User: The target is a Crp-like transcriptional regulator from Lactobacillaceae.

Target sequence: MAHTQHQHSLTRELACINQVPIFQHLSDEQKVSVAQVTRPVHAAKGETVFAMGEVSQTLYIVNTGQVRLYHLAADGHEQVLRVLNPGDFVGETALFTDEIHASFAAATQTGELCTISRAALTALVKTLPPVALALLQALADRLKTAERQATLLAIPDALPRLAGYLQAISGRQAITLTLPMSKQDLAAYLGMTPESLSRKLRQLAKAGIIETVGRRQIGIIAPEKLAELAPE

Starting binder: MLDIDVWRQNDDDFIVIFFDKNFEIVASAKAIEDDNGKKSASTKFSSDNYPDFRDKVEAMSDEELYDYLFELAQ

Co-folded model of the target and the binder:
């Protein structure tokens, strides 16, 4: 009776918890505890998850689908800050400060989000030290990525900016990589128009430096030539 | 005939970018189908050198343009 209801009511929550690196090291019993304070929420493509200026009270975890974080300029231009794929999260600043959201978040692909309230997240961090450590590691990785983006955005020319991005995510290797976001979102992430990104990608391909393989895959053919284009 | 790049945000939302033989942008088009199945599309032209193509595209309704772009994206 209780086992069946708990298992049924927690199945979606446990699937989400198992996706997220910050809970990855928890025992099965500890994961059930997290699942008990987790609430699934449907997000249809195009749906706003939160708006800039709203009070941040909830940790959002992507279970399925995709969410993008972006800032709107006065002219309606969108600057993409991050794209959240399954296992990614946002809103953890609610743990540490009474902050408002500094960006918009909207679903780009229909899916399910898991939510944890500020109070529940605070309790989890206090009672489960591995969660706190995993959260710190995730924040450190995010900071590194944000600083790289800021450095790239300071580069005035689109081709060196794109080359720098591709070099960073390929690790300077001749590999086929999967972009973590659509090319449309990548253009906005790198502060350029879709047309400009398309032209630069074709330029690199014509030069034999890259090849486009599929919807989100780019093959790095000549990493040394890519490095010559990237900023120092 | 114009060359194209197709960039998908998801299964139903995408961008088509049209190039001439010299890899110069002729136009870009955005296609969106909302959760209710309502189709919308728009085009931005960067070149005046393709008036027949421009006239064809600009004569289409949003749904016609979406379907045209969708077929190109196959």

Advisor: Every structure and effect on binding described here comes from computation, not experiment.

User: Binder Ile15 packs against target Gln184 and Pro194. Does p.Ile15Tyr reduce binding?

Advisor: Yes, predicted binding falls sharply, so the starting design remains the current lead. Tyrosine keeps that packing and adds a hydrogen bond to target Glu195, so the contacts don't explain the loss. The ring may be too bulky here.

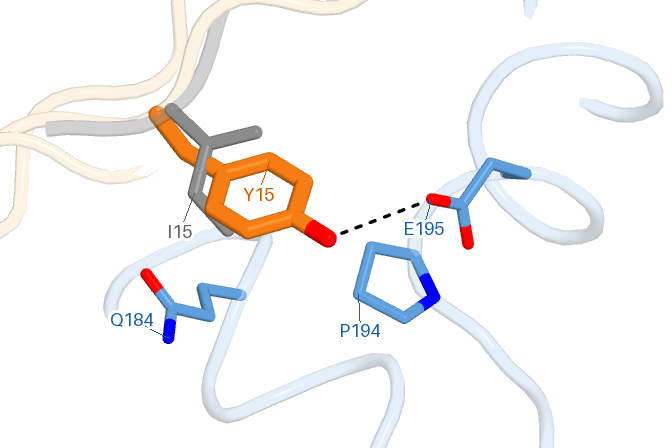
The p.Ile15Tyr site with target Gln184, Pro194 and Glu195, showing the old side chain in gray, the new in orange and target residues in blue. Throughout, dashed lines are the polar contacts of just the one model drawn; the text goes by what most predictions agree on, which may be fewer bonds.

User: Binder Arg8 lies against target Arg215. Is it true that p.Arg8Trp would leave binding unaffected?

Advisor: No, predicted binding rises, and this becomes the current lead. Tryptophan still packs on Arg215, probably replacing charge repulsion with a favorable ring face. Binder Glu24 gains a salt bridge to target Arg199, while binder Asp11 loses its bridge to Arg215.

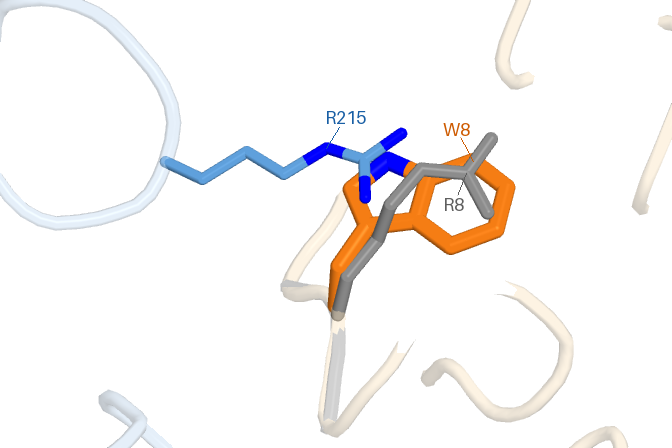
The p.Arg8Trp site with target Arg215.

User: Binder Phe23 grazes target Arg199 and Arg202, and binder Glu33 makes a backbone hydrogen bond to target Lys45. Does p.Phe23Asp/p.Glu33Asp strengthen binding?

Advisor: Yes, modelled binding strengthens, and both mutations join the current lead. Asp23 forms salt bridges with target Arg202 and Lys206, while Asp33 keeps the backbone bond. An acid plausibly suits this positive patch, though neither mutation is tested alone.

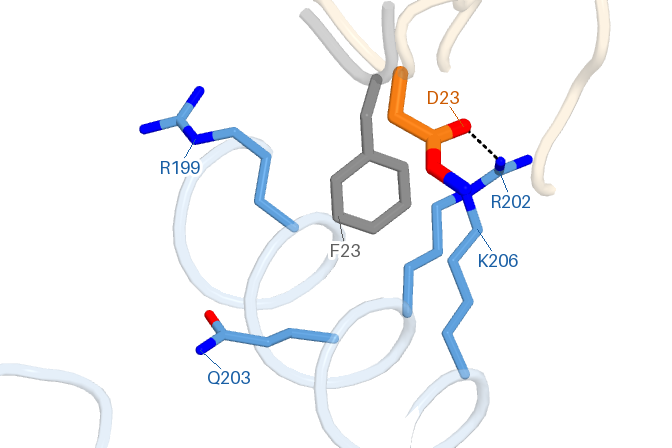
The p.Phe23Asp site with target Arg199, Arg202, Gln203 and Lys206.

User: Binder Ile15 rests on target Pro194. If the current lead acquires p.Ile15Glu, which way would binding move?

Advisor: Most likely far downward, so the lead stays. Glutamate loses the proline contact and sits near target Glu195, apparently trading nonpolar packing for repulsion.

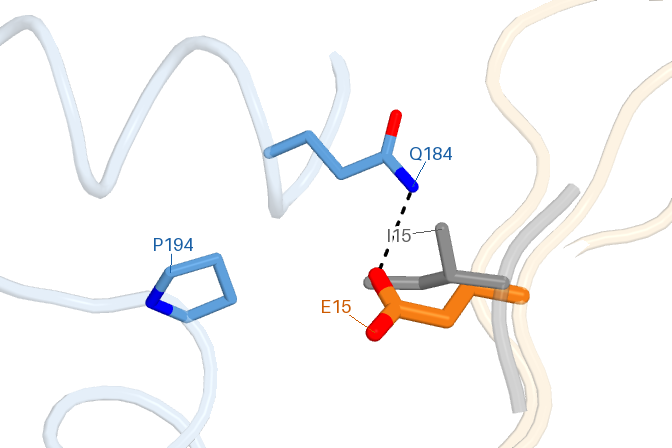
The p.Ile15Glu site with target Gln184 and Pro194.

User: Binder Asp5 hydrogen-bonds to target Ser198 and pairs with target Arg202, while binder Asp13 packs and pairs with target Lys45. Does p.Asp5Ala/p.Asp13Glu reduce binding?

Advisor: Yes, by a wide predicted margin, and the pair is dropped. The binder has no reliable modelled placement. Alanine cannot make Asp5's polar bonds, but the longer acid at 13 could also be responsible.

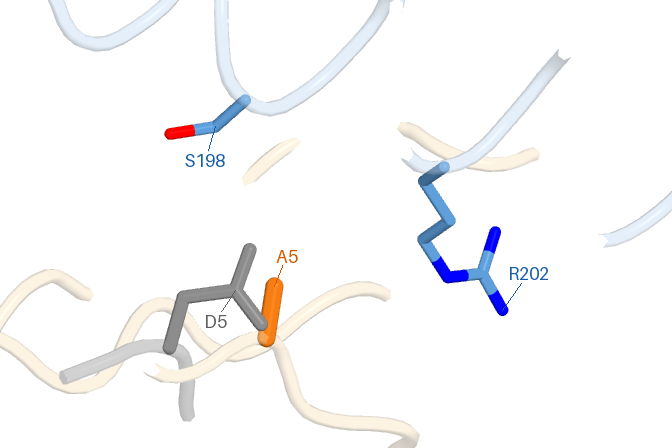
The p.Asp5Ala site with target Ser198 and Arg202.

User: Binder Ile25 packs against target Glu195 and Arg199. Would p.Ile25Arg leave binding unaffected?

Advisor: No, expected binding drops steeply, and the lead keeps isoleucine. The docking is too uncertain to read contacts from. A long, positive side chain may crowd the site or repel Arg199.

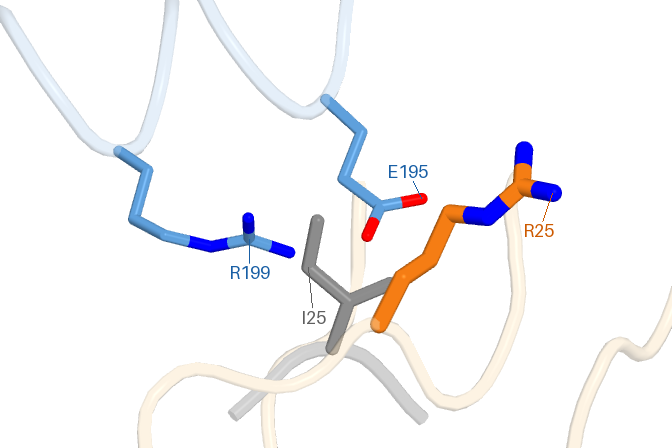
The p.Ile25Arg site with target Glu195 and Arg199.

User: Binder Asp5 engages target Ser198 and Arg202, and binder Asp13 engages target Lys45. Does p.Asp5Gly/p.Asp13Gly strengthen binding?

Advisor: No, predicted binding gets much weaker, and the lead is unchanged. No dependable arrangement emerges. Glycines remove both charges and may loosen the backbone, but their separate effects are unknown.

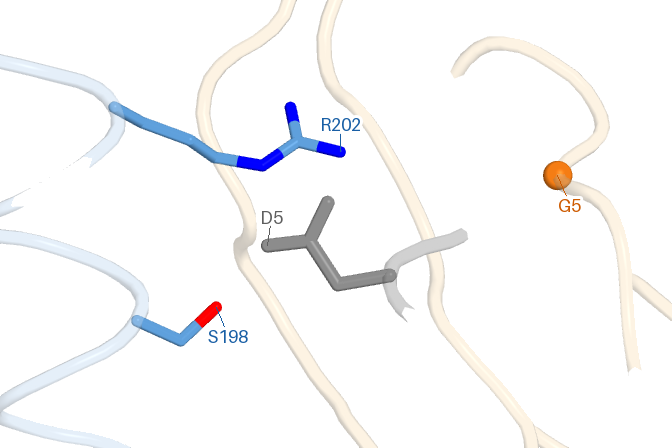
The p.Asp5Gly variant laid onto the current lead's pose, with target Ser198 and Arg202.

User: Binder Trp7 packs on target Lys183, Gln184, Pro194, Leu197 and Ser198. Where would p.Trp7Phe take binding?

Advisor: Upward, most likely, making this the current lead. Phenylalanine keeps all that packing except with Gln184, and binder Asp5 loses its salt bridge to target Arg202. Lost contacts don't explain a gain, but the smaller ring may fit this largely nonpolar site more comfortably.

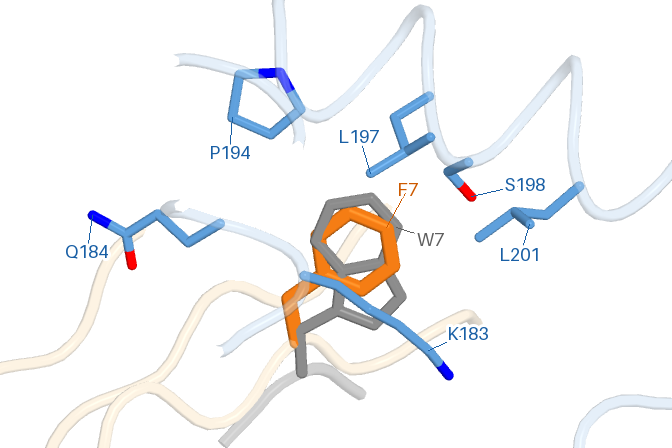
The p.Trp7Phe site with target Lys183, Gln184, Pro194, Leu197, Ser198 and Leu201.

User: Binder Phe19 lies against target Ser198 and Arg202. Does p.Phe19Gln reduce binding?

Advisor: Yes, computed binding falls a long way, so Phe19 stays. Glutamine hydrogen-bonds to Arg202 but gives up the packing. Covering this helix surface seems worth more than the polar bond.

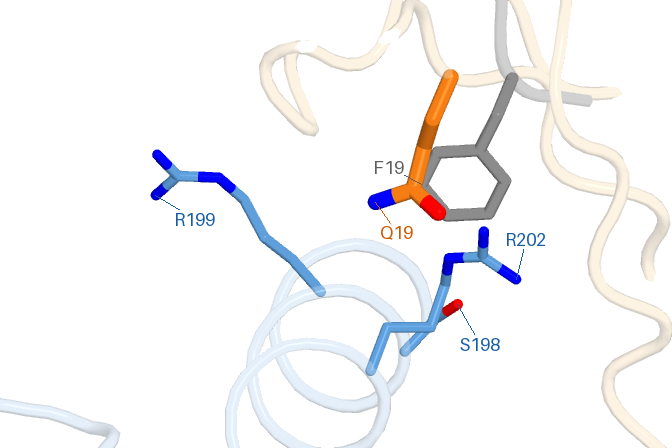
The p.Phe19Gln site with target Ser198, Arg199 and Arg202.

User: Binder Asp33 makes a backbone hydrogen bond to target Lys45. Is it true that p.Asp33Thr would leave binding unaffected?

Advisor: Yes, it is essentially unaffected in the prediction, and the lead keeps Asp33. Threonine makes the same bond, as glutamate did, so the side chain probably matters little.

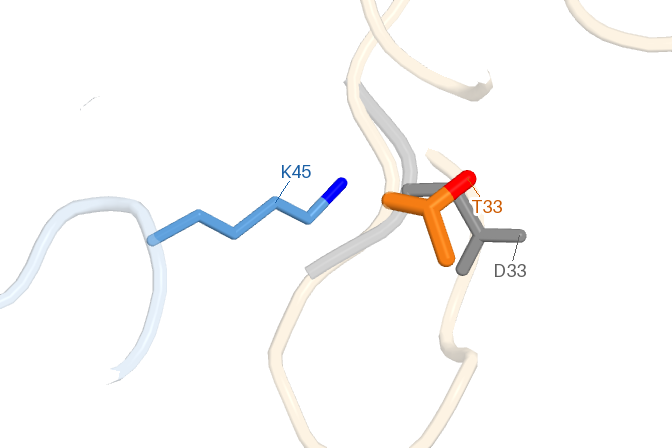
The p.Asp33Thr site with target Lys45.

User: Binder Gln9 packs on target Thr108 and hydrogen-bonds to target Ser182 and Asp185. Does p.Gln9Leu strengthen binding?

Advisor: No, modelled binding is far weaker, and Gln9 stays. Leucine packs on target Gln184 instead and cannot make those hydrogen bonds. Binder Asn10 also loses its bond to the target Thr108 backbone, suggesting that glutamine anchors this loop.

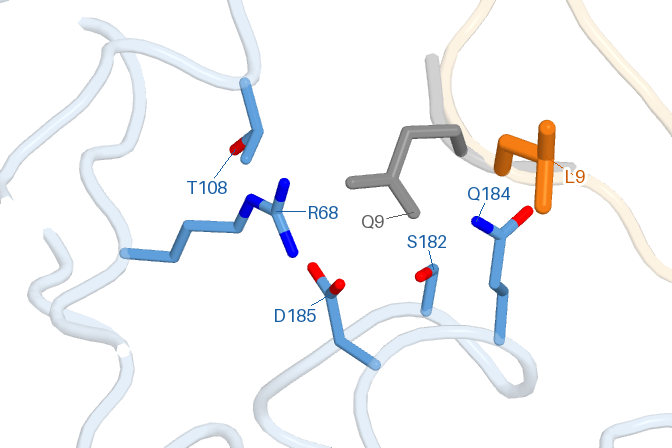
The p.Gln9Leu site with target Arg68, Thr108, Ser182, Gln184 and Asp185.

User: Binder Asp23 forms salt bridges with target Arg202 and Lys206. With p.Asp23Glu, which direction would binding move?

Advisor: Probably nowhere, so the lead stands. Glutamate keeps only the Arg202 bridge, which suggests that reaching Lys206 is optional.

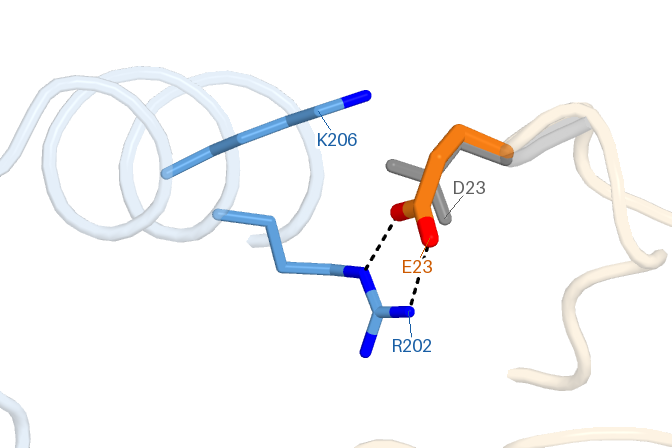
The p.Asp23Glu site with target Arg202 and Lys206.

User: Binder Asp3 also pairs with target Arg202. Does p.Asp3Glu reduce binding?

Advisor: No, predicted binding holds, and the lead retains Asp3. Glutamate preserves the salt bridge, so either length of acid appears to serve. Binder Glu24 loses its bridge to target Arg199 with no evident net cost.

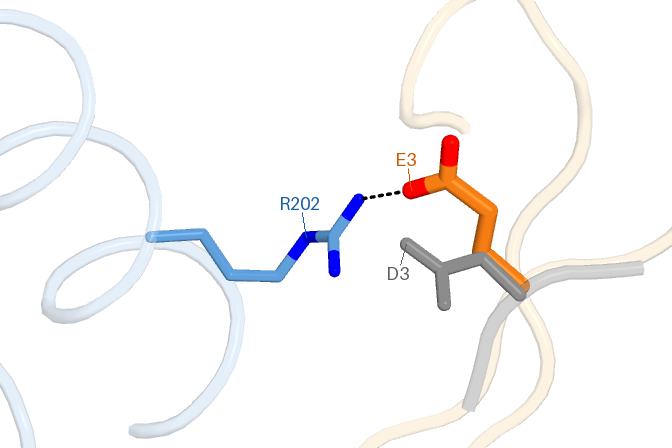
The p.Asp3Glu site with target Arg202.

User: Binder Gln9 contacts target Thr108, Ser182 and Asp185. Would binding be unaffected by p.Gln9Phe?

Advisor: No, it is expected to drop heavily, and the mutation is not kept. Like leucine, phenylalanine packs on target Gln184 and forfeits the hydrogen bonds. Nonpolar bulk seems a poor substitute for an amide among these polar partners.

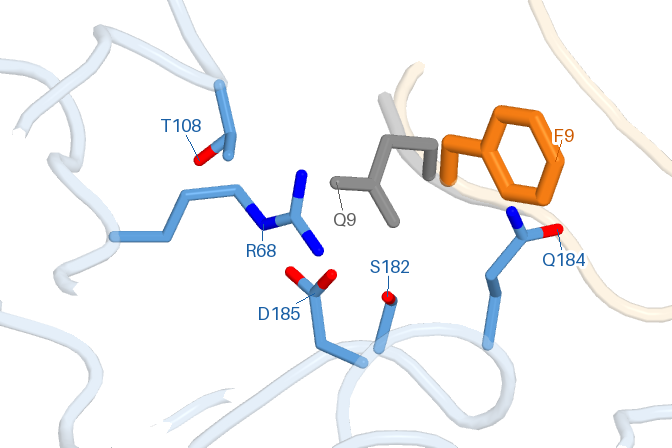
The p.Gln9Phe site with target Arg68, Thr108, Ser182, Gln184 and Asp185.

User: Binder Phe7 packs on target Lys183, Pro194, Leu197 and Ser198, and binder Asp23 pairs with target Arg202 and Lys206. Does p.Phe7His/p.Asp23Ala strengthen binding?

Advisor: No, computed binding gets weaker, and the lead is unchanged. Histidine hydrogen-bonds to Ser198 but no longer packs on it or Leu197. Alanine loses the salt bridges and only brushes target Arg199. Either change could account for the decline.

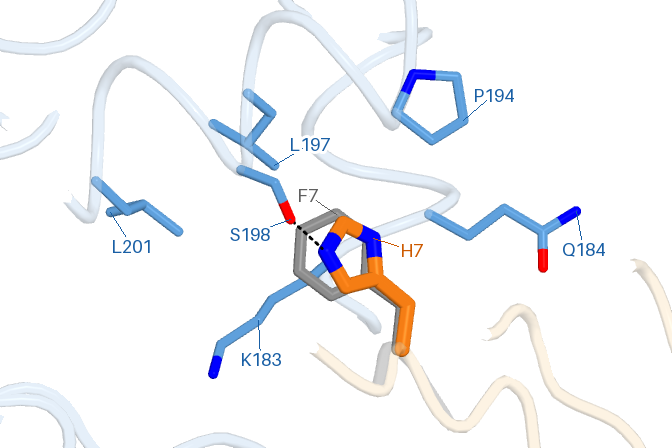
The p.Phe7His site with target Lys183, Gln184, Pro194, Leu197, Ser198 and Leu201.

User: Binder Asp13 pairs with target Lys45, and binder Ile15 packs on target Gln184 and Pro194. Where would p.Asp13Ser/p.Ile15Val move binding?

Advisor: Most likely steeply downward, so neither is carried forward. Serine has no lasting target contact, though binder Asp12 takes over the Lys45 salt bridge. Valine hardly reaches Gln184 and loses Pro194. It may be too short, but the two effects cannot be separated.

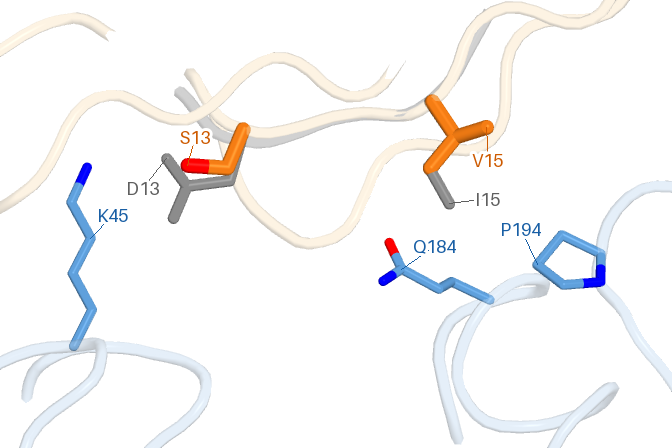
The p.Asp13Ser/p.Ile15Val sites with target Lys45, Gln184 and Pro194.

User: In the current lead, binder Ile25 rests on target Glu195 and Arg199. Does p.Ile25Arg reduce binding in this background?

Advisor: Yes, the predicted loss is again large, and Ile25 stays. The binder once more lacks a trustworthy placement, so gaining Phe7 has not made arginine acceptable here.

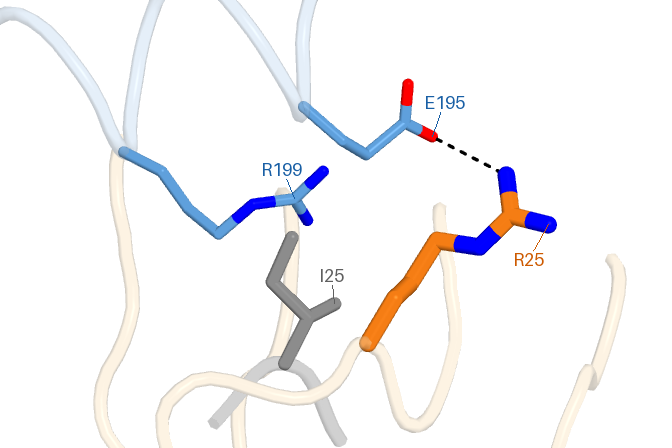
The p.Ile25Arg site with target Glu195 and Arg199.

User: Binder Trp8 packs on target Arg215, while binder Asp35 packs on target Ala44 and hydrogen-bonds to target Thr110. Is it true that p.Trp8Ile/p.Asp35Ser would leave binding unaffected?

Advisor: No, modelled binding drops greatly, and the lead stands. Isoleucine still touches Arg215 but has no aromatic face to offer it. Serine loses the Thr110 bond and only skims target Ala44 and Lys45. Either loss, or both, may matter.

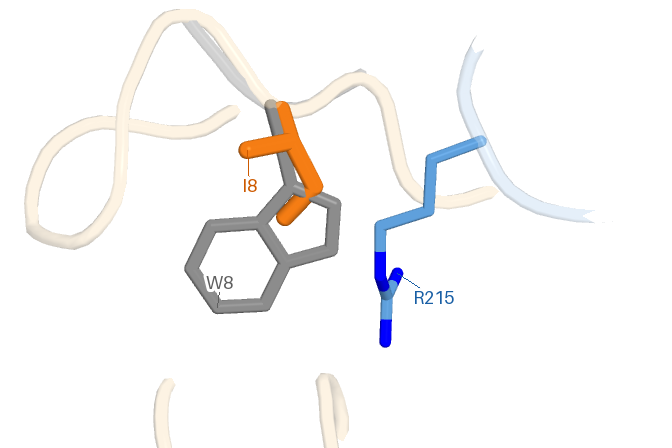
The p.Trp8Ile site with target Arg215.

User: Which design is best overall?

Advisor: The one carrying p.Trp7Phe/p.Arg8Trp/p.Phe23Asp/p.Glu33Asp. It is predicted to bind far better than the start, with a confidently modelled interface.

Its sequence is: MLDIDVFWQNDDDFIVIFFDKNDEIVASAKAIDDDNGKKSASTKFSSDNYPDFRDKVEAMSDEELYDYLFELAQ

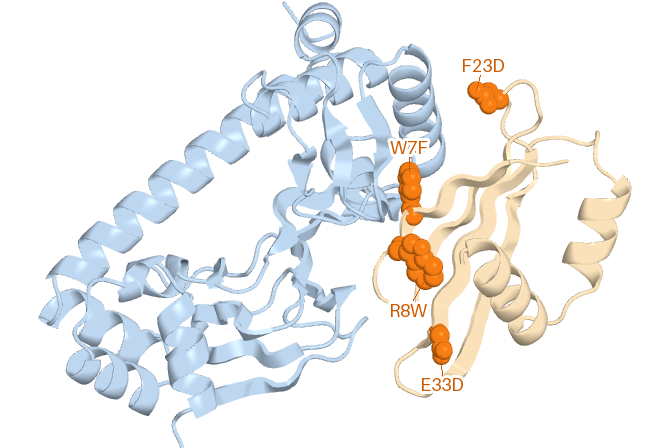
The final complex, with the target in pale blue, the binder in pale orange and side chains that differ from the start as orange spheres.

User: What does this target want from a binder?

Advisor: The predictions favor well-fitted nonpolar side chains on the binder's strands and an adjoining loop, covering the target helix around Pro194 to Arg202: phenylalanine at 7 and 19, and isoleucine at 15 and 25. They also favor tryptophan at binder position 8 against target Arg215, and glutamine at 9 to hydrogen-bond with target Ser182 and Asp185.

Acids at binder positions 3 and 23 suit target Arg202, with aspartate and glutamate about equal, while position 33 binds through its backbone and is tolerant. The binder's Asp5, Asp13 and Asp35 are prudent to keep, although they are only ever changed alongside another residue.

The predictions disfavor placing a binder charge next to a like one, as with arginine at 8 or 25 or glutamate at 15. They also argue against tyrosine at 15, nonpolar replacements at 9, and trading the ring at 19 for a hydrogen bond.